Side-chain changes in a nanobody against platelet-activating factor acetylhydrolase IB subunit alpha1

The target is platelet-activating factor acetylhydrolase IB subunit alpha1.

Target sequence: MSAEASNPAATPTPCEDSQGDGRWMSQHVRFVSECKEREPDVVFVGDSLVQLMHQFGIWRQLFSPLHCLNFGIGGDATQHVLWRLSNGELDNISPKVVVLWVGTNNHGHTAEQIASGIMEIVQLIHNKLPNAHTLVLGVLPRGRMPNPLRQRNAEVNKLVQDALSSLSHASFFNVDPGFVLSDGSISHQDISVHYHSGLRPCFQRALPSAL

Starting nanobody, numbered sequentially along its chain: QVQLVESGGGLVQAGGSLRLSCAVSGRTSSIETLGWFRQAPGKEREFVATITAKGDATLYADSVKGRFTISRDTAKNMVFLQMNSLKIEDTALYYCAVEIRNEDTDYGIYSYYLYWGQGTQVTVSS

A model of the two together, with the target as the first chain:
């Protein structure tokens, strides 16, 4: 992959400081510090969907018997996660499971580029944490009307699921229970509640199984 | 908070062309996708085409592939539908649609509002 510098999704890249306030790097530095002070059983890494997981009630039920770390940063793409994990967020810890949920924010990238980025992250996790199991969550469909991002995200999931099928140290969990209706729309009700219901089986079934 | 103004509809003979325009104004910083839908008398509104906010990807209904082209001018906040090789069955009221991420919820990246224009009539005659 190093000879494939043309794939930005698989090239470790820090997030640009567009606000000028250093927020992204501060979050990263905090996560690195937590690795030195905590002994997690489970580490979650990804974008805003990971970052916001603390708000789910069922999540607290799963956390009571476990030590978990949440390394979600809103807006992150595969290259940003790859950079963070290459730069300290996996150091000094020995979790049993790493949960990876990333790819929907790779704007302008093809499904093949994103899938390759996800697989590069999976390989990095295995190299640094050979005894951990990596649970890769499927990328959710986006939008309320038919759109090209749904096609892209579905193809990413197909490529990643196929690539993971031959590995013993990583597995795929599709969190999408069929959000897209038969007419191509997603319900106009509170879409955030809709995505919550898709996460419930992950927390109740897939995560305990991987531990 | 978002207004959509369509233009470019009219009467055209079968085999002809029209270009529809939609100007998008108001709170536009969180646009996810833009698109066109249509509704013929007595029928349900149907999907025609969508384009990403950056203009880098498109999706078309099967009935219009190869004849219609959606495009976007990001700087002017406009979206266009070039309609070529028009058929009588393309006669419909054409609506511009814009999807905006909901920034008022913790799930803004995954929660959306869908806004519609008033529509512009396209009539294809034999």
């Amino acid at each position: 992959m190093s000879a494939e510098a043309s794939n930005p999704a698989a090239t470790p890249t820090p997030c640009e400081d567009s606000q000028g306030d250093g927020r992204w790097m501060s979050q990263h530095v905090r996560f690195v510090s937590e690795c030195k002070e905590r002994e997690p059983d489970v580490v979650f890494v990804g974008d805003s969907l990971v970052q916001l997981m603390h708000q789910f009630g069922i999540w607290r039920q799963l956390f009571s018997p476990l030590h978990c770390l949440n390394f979600g940063i809103g807006g992150d793409a595969t290259q940003h996660v790859l950079w963070r994990l290459s730069n300290g967020e996996l150091d000094n810890i020995s979790p049993k499971v790493v949960v990876l949920w990333v790819g929907t924010n790779n704007h302008g990238h093809t499904a093949e580029q994103i899938a390759s980025g996800i697989m590069e992250i999976v390989q990095l996790i295995h190299n640094k944490l050979p005894n951990a199991h990596t649970l890769v969550l499927g990328v959710l469909p986006r939008g309320r009307m038919p759109n090209p991002l749904r096609q892209r995200n579905a193809e990413v999931n197909k490529l990643v699921q196929d690539a993971l099928s031959s590995l013993s140290h990583a597995s795929f969990f599709n969190v999408d229970p069929g959000f897209v209706l038969s007419d191509g729309s997603i319900s106009h009700q509170d879409i955030s509640v809709h995505y919550h219901s898709g996460l419930r089986p992950c927390f109740q079934r897939a995560l305990p199984s991987a531990l | 908070q978002v207004q959509l103004v369509e233009s470019g509809g009219g009467l055209v003979q079968a085999g002809g062309s029209l270009r529809l325009s939609c100007a998008v104004s108001g709170r536009t910083s969180s646009i996810e996708t833009l698109g066109w839908f249509r509704q013929a008398p007595g029928k349900e509104r149907e999907f025609v085409a969508t384009i990403t906010a950056k203009g880098d990807a498109t999706l078309y209904a099967d009935s219009v592939k190869g004849r219609f082209t959606i495009s976007r001018d990001t700087a002017k906040n406009m979206v266009f539908l070039q309609m070529n090789s028009l058929k009588i069955e393309d006669t419909a009221l054409y609506y511009c649609a814009v999807e905006i991420r909901n920034e008022d919820t913790d799930y803004g990246i995954y929660s959306y509002y869908l806004y519609w224009g008033q529509g512009t009539q396209v009539t294809v005659s034999s």

All structures and outcomes here are computed predictions, with nothing measured in a laboratory.

1. Introduced into the starting binder, T33W + L114A is a large setback for predicted binding. Originally, Thr33 in the binder's CDR1 rests against target Asn147, and Leu114 in CDR3 against target Met145. The variant has no reliable docked position. Tryptophan may crowd one contact while alanine strips hydrophobic surface from the other, but the effects cannot be separated. The starting design remains the template, the best design so far.

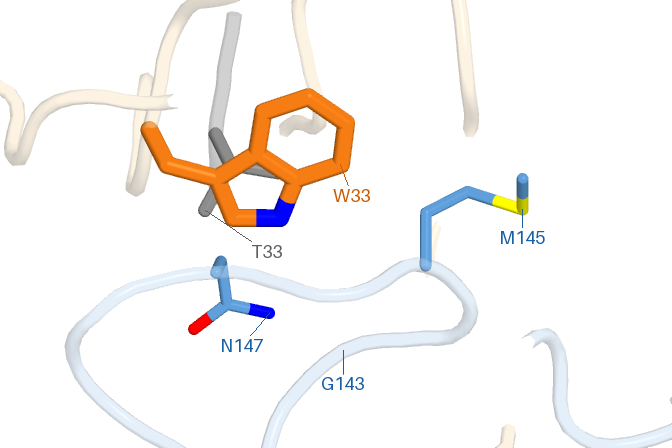
T33W beside target Gly143, Met145 and Asn147, with the old side chain gray, the new one orange and the target's residues blue. These views use one predicted model apiece and draw its polar contacts as dashes; the text goes by what most predictions agree on, which may be fewer bonds.

2. With Y110W, predicted binding comes out about equal to the template's. The CDR3 tyrosine lies against target Leu49 and Thr104, whereas tryptophan meets target Phe179, Ile186, Ile191 and His194, and binder Tyr107 also reaches Ile191. Exchanging one largely nonpolar patch for another apparently brings no net gain, and the change is not kept.

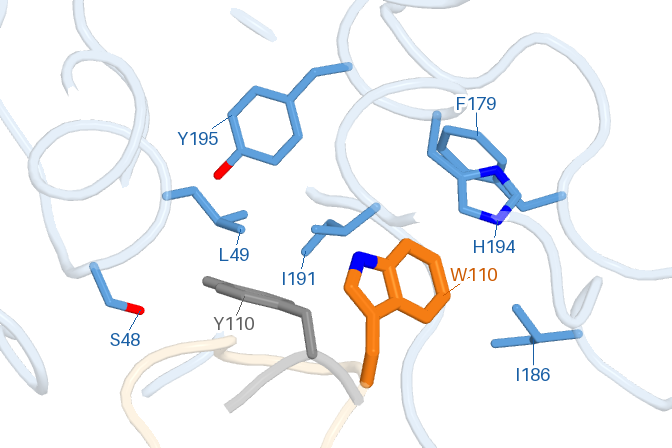
Y110W among target residues including Leu49, Phe179, Ile186, Ile191 and His194.

3. Applied to the template, E99D is predicted to benefit binding. Either acid at this CDR3 position sits against target Gly143 and Arg144 and hydrogen-bonds to the Arg144 backbone. The gains appear nearby, where binder Thr50, Tyr112 and Leu114 add packing against target Asn147, Arg142 and Arg144, respectively. Aspartate is one methylene shorter and may let this target loop settle closer while preserving the charge. The variant becomes the template.

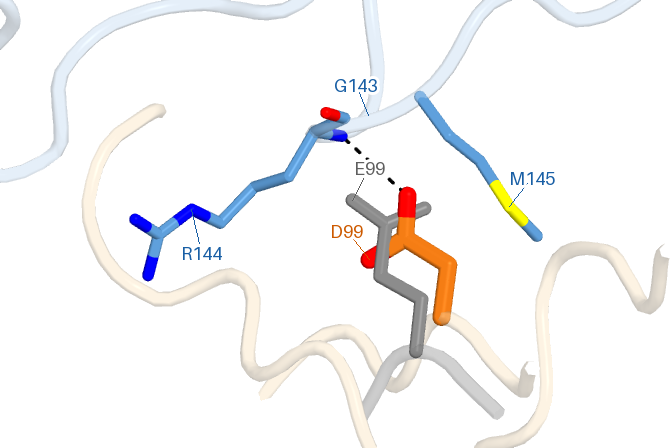
E99D beside target Gly143, Arg144 and Met145.

4. In this variant, D99R is predicted to render the binder far less sticky toward the target. Binder Asp99 hydrogen-bonds to the backbone of target Arg144, but with arginine no dependable complex emerges. A long, positive side chain is probably ill suited to a loop that already carries target Arg142 and Arg144. Aspartate stays.

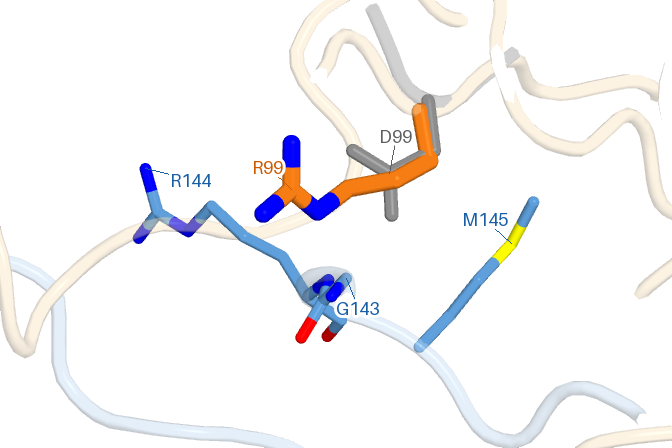
D99R laid onto the template's pose, with target Gly143, Arg144 and Met145.

5. Introduced into the template, G108S is a neutral change for predicted binding. The binder's CDR3 glycine only grazes target Leu52, and serine finds no lasting partner. Binder Tyr112 loses its packing against target Arg142 without evident cost. The added hydroxyl seems to offer nothing, and glycine is retained.

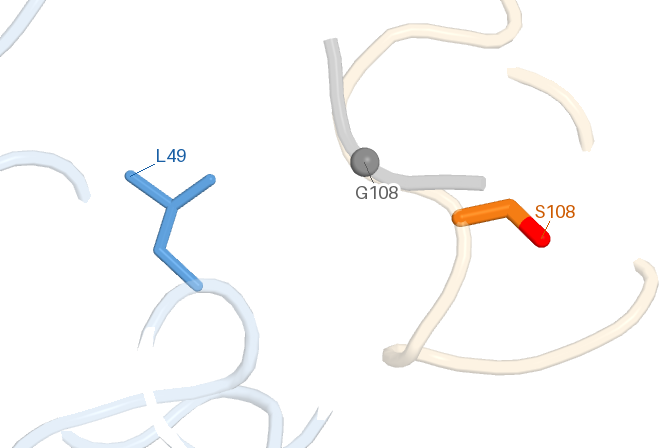
G108S with target Leu49.

6. With Y110E, computed binding is about level with the template's. In the current template, binder Tyr110 merely brushes target His188 and Ile191, and glutamate brushes Ile191 alone. Tolerance of both a larger ring and an acid suggests that this position contributes little. The template is unchanged.

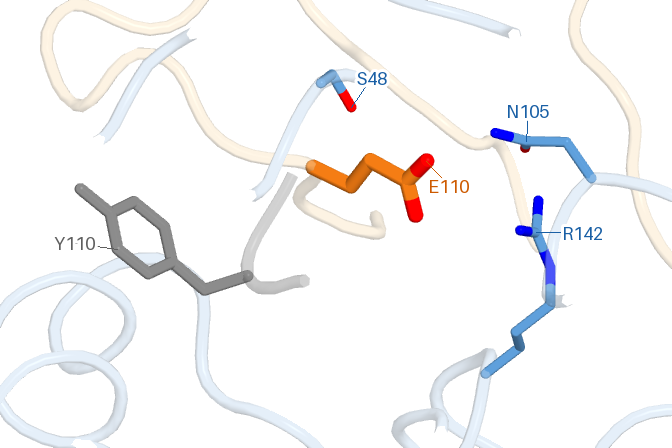
Y110E with target Ser48, Asn105 and Arg142, the old binder laid onto the new pose.

7. Applied to this binder, Y112R is predicted to be detrimental to binding. Tyr112 in CDR3 lies along target Arg142, Gly143 and Arg144, and its backbone hydrogen-bonds to Arg144. Arginine keeps only a glancing contact with that last residue. The likely cost is the loss of a flat packing surface, together with positive charge placed near two target arginines. The change is dropped.

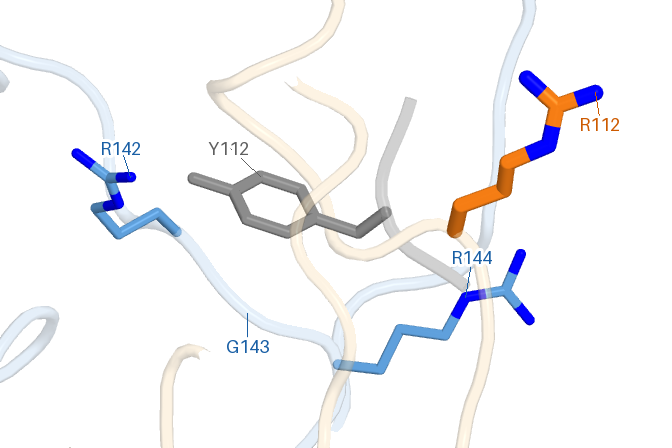
Y112R beside target Arg142, Gly143 and Arg144.

8. As modelled, D56N + D106S leaves the binder about as sticky as before. In CDR2, aspartate and asparagine at position 56 both skim target Gly108. In CDR3, Asp106 lightly touches Leu52 and Gln55 in a helical part of the target, and serine is equally loose against target Ser48 and Leu52. Neither negative charge appears important, and the template stands.

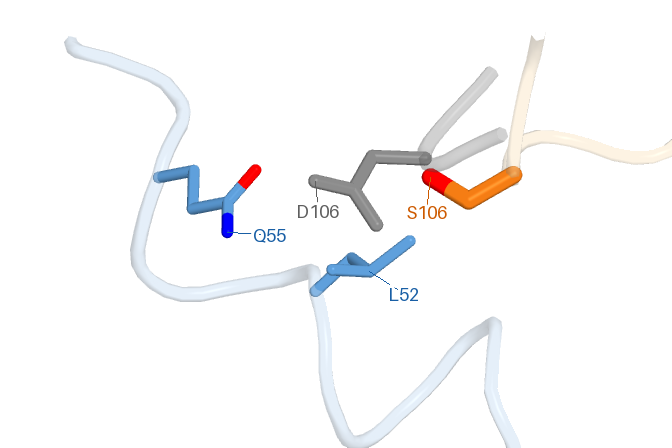
D106S beside target Leu52 and Gln55.

9. Introduced together, D56A + L59F is a large setback for predicted binding. In CDR2, Ala56 gives up a faint contact with target Gly108, while Phe59 keeps leucine's contacts with target Pro146, Asn147 and Pro148 and adds Gln151. Other contacts form, including a hydrogen bond from binder Glu44 to target Ser182, but binder Glu32 and Thr52 both lose their packing against target Leu149. The larger ring may shift the binder's seating, although neither change is tested alone and the contacts do not explain so large a loss. Neither is kept.

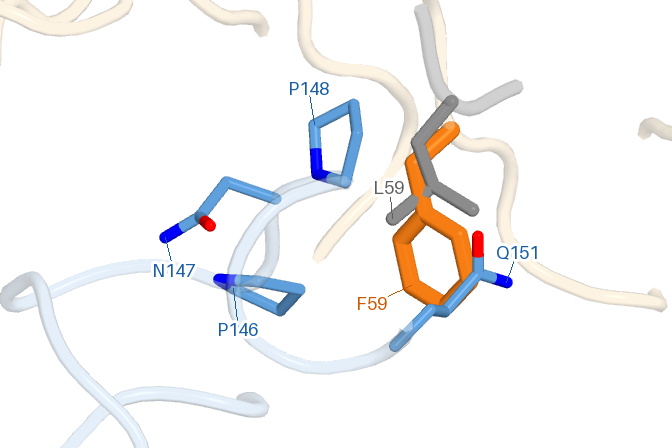
L59F beside target Pro146, Asn147, Pro148 and Gln151.

10. With G35V, predicted binding comes out far weaker than for the template. Gly35 in CDR1 just reaches target Met145, which also lies against binder Phe37, Thr50 and Leu114. The variant cannot be placed on the target with confidence. Valine branches close to the backbone and may disturb this cradle for the methionine. Glycine stays.

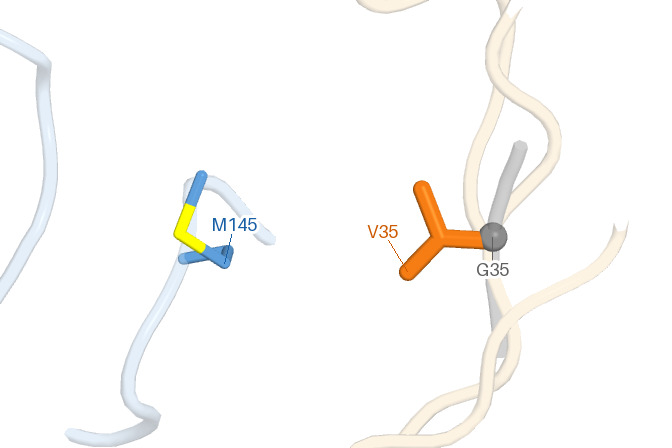
G35V beside target Met145.

11. Applied to the template, E32I + D56R is predicted to be highly detrimental to binding. Glu32 in CDR1 forms a salt bridge with target Arg142 and rests against target Leu149, while binder Asp56 hardly meets target Gly108. The variant yields no convincing complex. Isoleucine cannot make the salt bridge, and arginine adds positive charge toward an arginine-bearing site, so either change could contribute. Both are discarded.

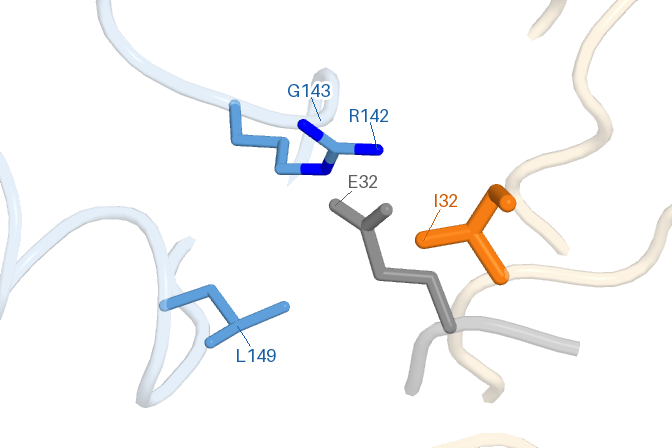
E32I beside target Arg142, Gly143 and Leu149.

12. In the prediction, D99S + Y110W renders the binder far less sticky. In the template, Asp99 holds target Gly143 and Arg144, and Tyr110 skims target His188 and Ile191. The variant has no trustworthy bound arrangement. Since Y110W alone is neutral on the starting design, suspicion falls on serine, which lacks aspartate's charge and reach. The template is retained.

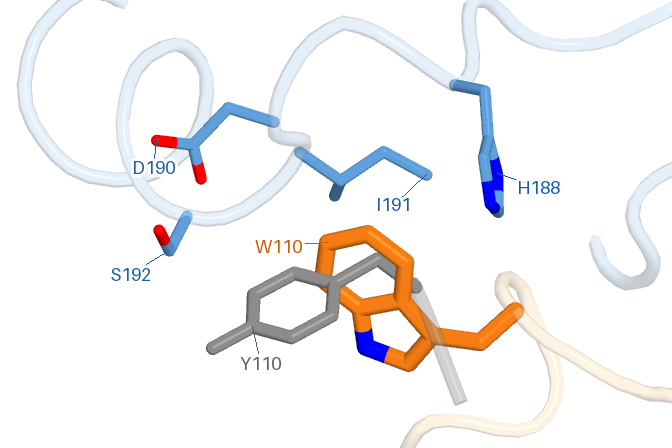
Y110W with target His188, Asp190, Ile191 and Ser192.

13. Introduced into this binder, T50H + Y110N is a major setback for computed binding. Thr50 in CDR2 fits against target Met145 and Asn147 and hydrogen-bonds to the backbone of target Pro146, whereas binder Tyr110 is peripheral. No reliable docking remains. Because position 110 tolerates other changes, the likelier cause is a histidine ring that fits poorly in place of the small threonine. Neither change is carried forward.

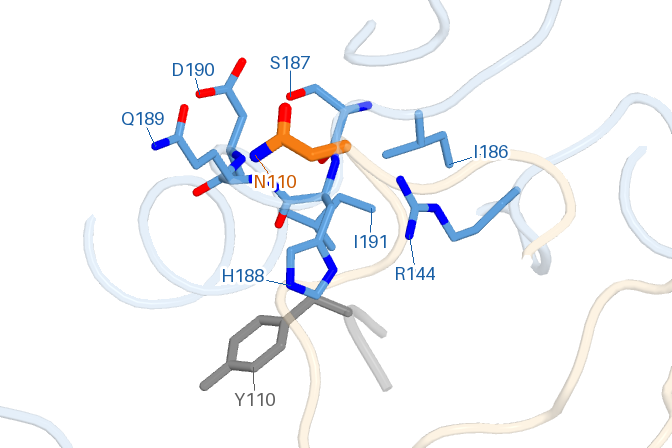
Y110N laid onto the template's pose, with target Arg144 and Ile186 through Ile191.

14. With G35Y + Y112W, predicted binding is weaker than the template's. Binder Tyr35 meets target Met145 and hydrogen-bonds to the backbone of target Pro146, while binder Thr50 loses its own bond there and framework Phe47 loses its packing against that proline. Unlike the valine variant, this one still docks, so size alone does not govern position 35. Binder Trp112 keeps target Arg142 and Gly143 but loses both the packing and the backbone hydrogen bond with Arg144. Either disturbance could explain the decline, and the pair is dropped.

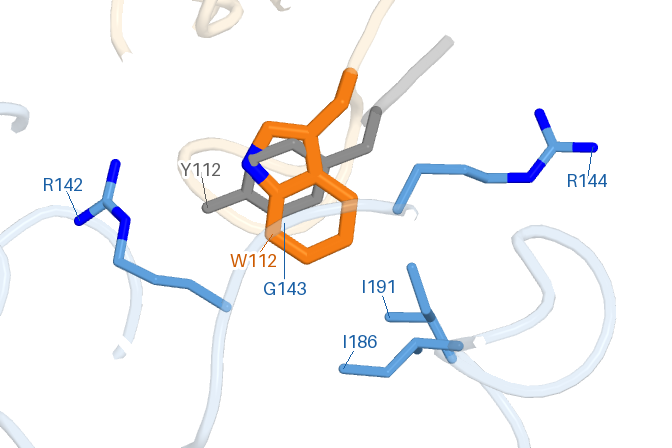
Y112W with target Arg142, Gly143, Arg144, Ile186 and Ile191.

15. Applied to the template, T52I + Y112K is predicted to harm binding. Ile52 in CDR2 preserves threonine's contacts with target Pro148 and Leu149. Binder Lys112, however, trades tyrosine's broad contact for a light touch on target Arg144, and binder Thr50 and Asp99 lose packing against target Asn147 and Arg144, respectively. The resemblance to Y112R points to lysine, without clearing isoleucine. The template stands.

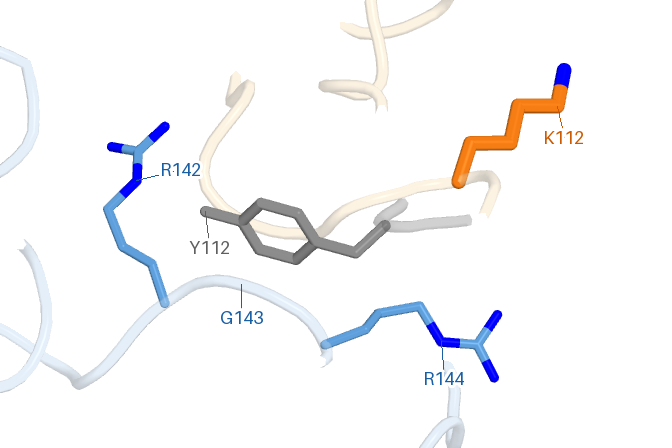
Y112K beside target Arg142, Gly143 and Arg144.

16. As computed, K54Q + Y107F makes the binder no more or less sticky to any clear degree. Position 54 in CDR2 has no stable target partner in either form. In CDR3, Phe107 settles against target Leu52 and Phe56, where tyrosine only grazes Leu52. Binder Ile109 gains target Thr104, while binder Thr50 loses target Asn147. The added nonpolar contact brings no evident net benefit, and the changes are not kept.

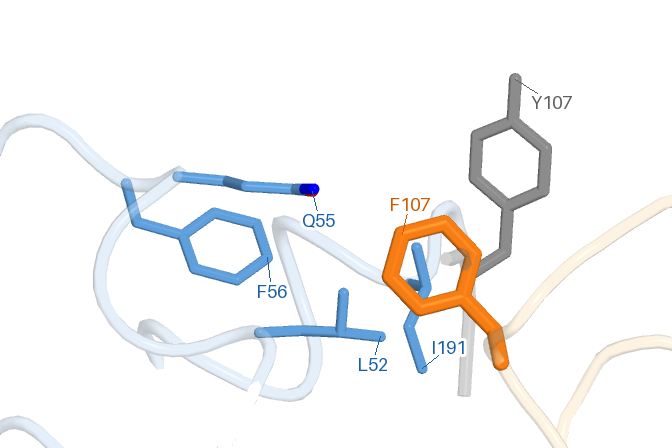
Y107F with target Leu52, Gln55, Phe56 and Ile191.

17. Introduced into the template, E32D + Y112F is an improvement for predicted binding. Binder Asp32 keeps the salt bridge to target Arg142 but gives up target Leu149. Binder Phe112 still lies along target Arg142, Gly143 and Arg144, and its backbone hydrogen bond moves from Arg144 to target His188. Both changes trim a side chain while preserving its acidic or aromatic character, which may allow a closer fit, though neither can be credited alone. Both are kept.

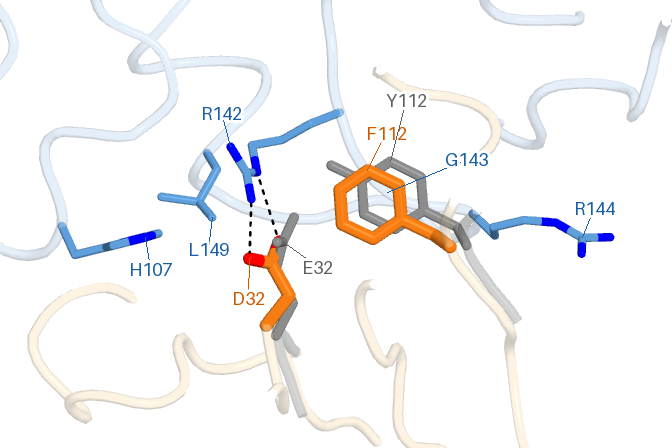
Y112F and E32D with target His107, Arg142, Gly143, Arg144 and Leu149.

The best design overall carries E32D + E99D + Y112F. Its predicted binding is far better than that of the starting nanobody, although confidence in the modelled interface is only moderate.

Final sequence: QVQLVESGGGLVQAGGSLRLSCAVSGRTSSIDTLGWFRQAPGKEREFVATITAKGDATLYADSVKGRFTISRDTAKNMVFLQMNSLKIEDTALYYCAVDIRNEDTDYGIYSFYLYWGQGTQVTVSS

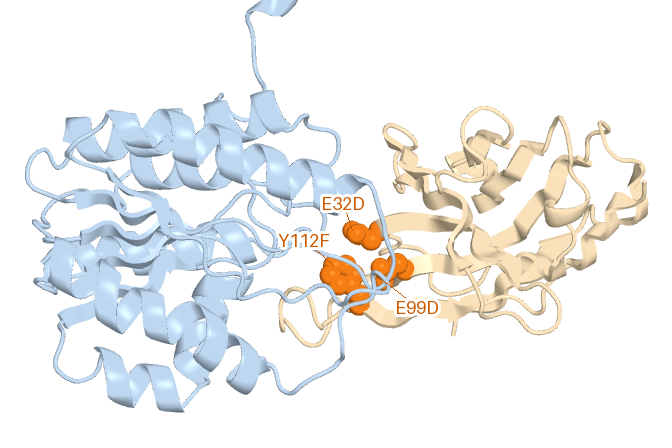
The whole final complex, with the target pale blue, the binder pale orange and the side chains changed by E32D + E99D + Y112F as orange spheres.

The predictions favor a binder that fits closely around the target's loop from Arg142 to Asn147 and the adjoining helical Pro148 and Leu149. For the arginine-bearing end, they favor short acids at binder positions 32 and 99, one pairing with target Arg142 and the other bonding to the backbone of target Arg144. They also favor a single aromatic ring at binder position 112, with phenylalanine preferred in combination with Asp32.

Along the less polar stretch, the favored design keeps its original side chains. Binder Phe37, Thr50 and Leu114 surround target Met145, with binder Gly35 close by, while binder Thr33, Phe47, Thr52, Ala57 and Leu59 cover target Pro146 through Leu149. The changes tried at binder positions 54 and 106 to 108, and those made singly at 110, matter little.

The predictions argue against positive charge at binder positions 99 and 112 and against valine at 35. Less certainly, because the evidence comes from paired changes, they also disfavor removing the acids at 32 and 99, shrinking Leu114, and placing bulky rings at 33, 35, 50 or 59. Overall, they favor slightly smaller side chains of the same chemistry at the arginine-bearing loop over added bulk or extra contacts at the margins.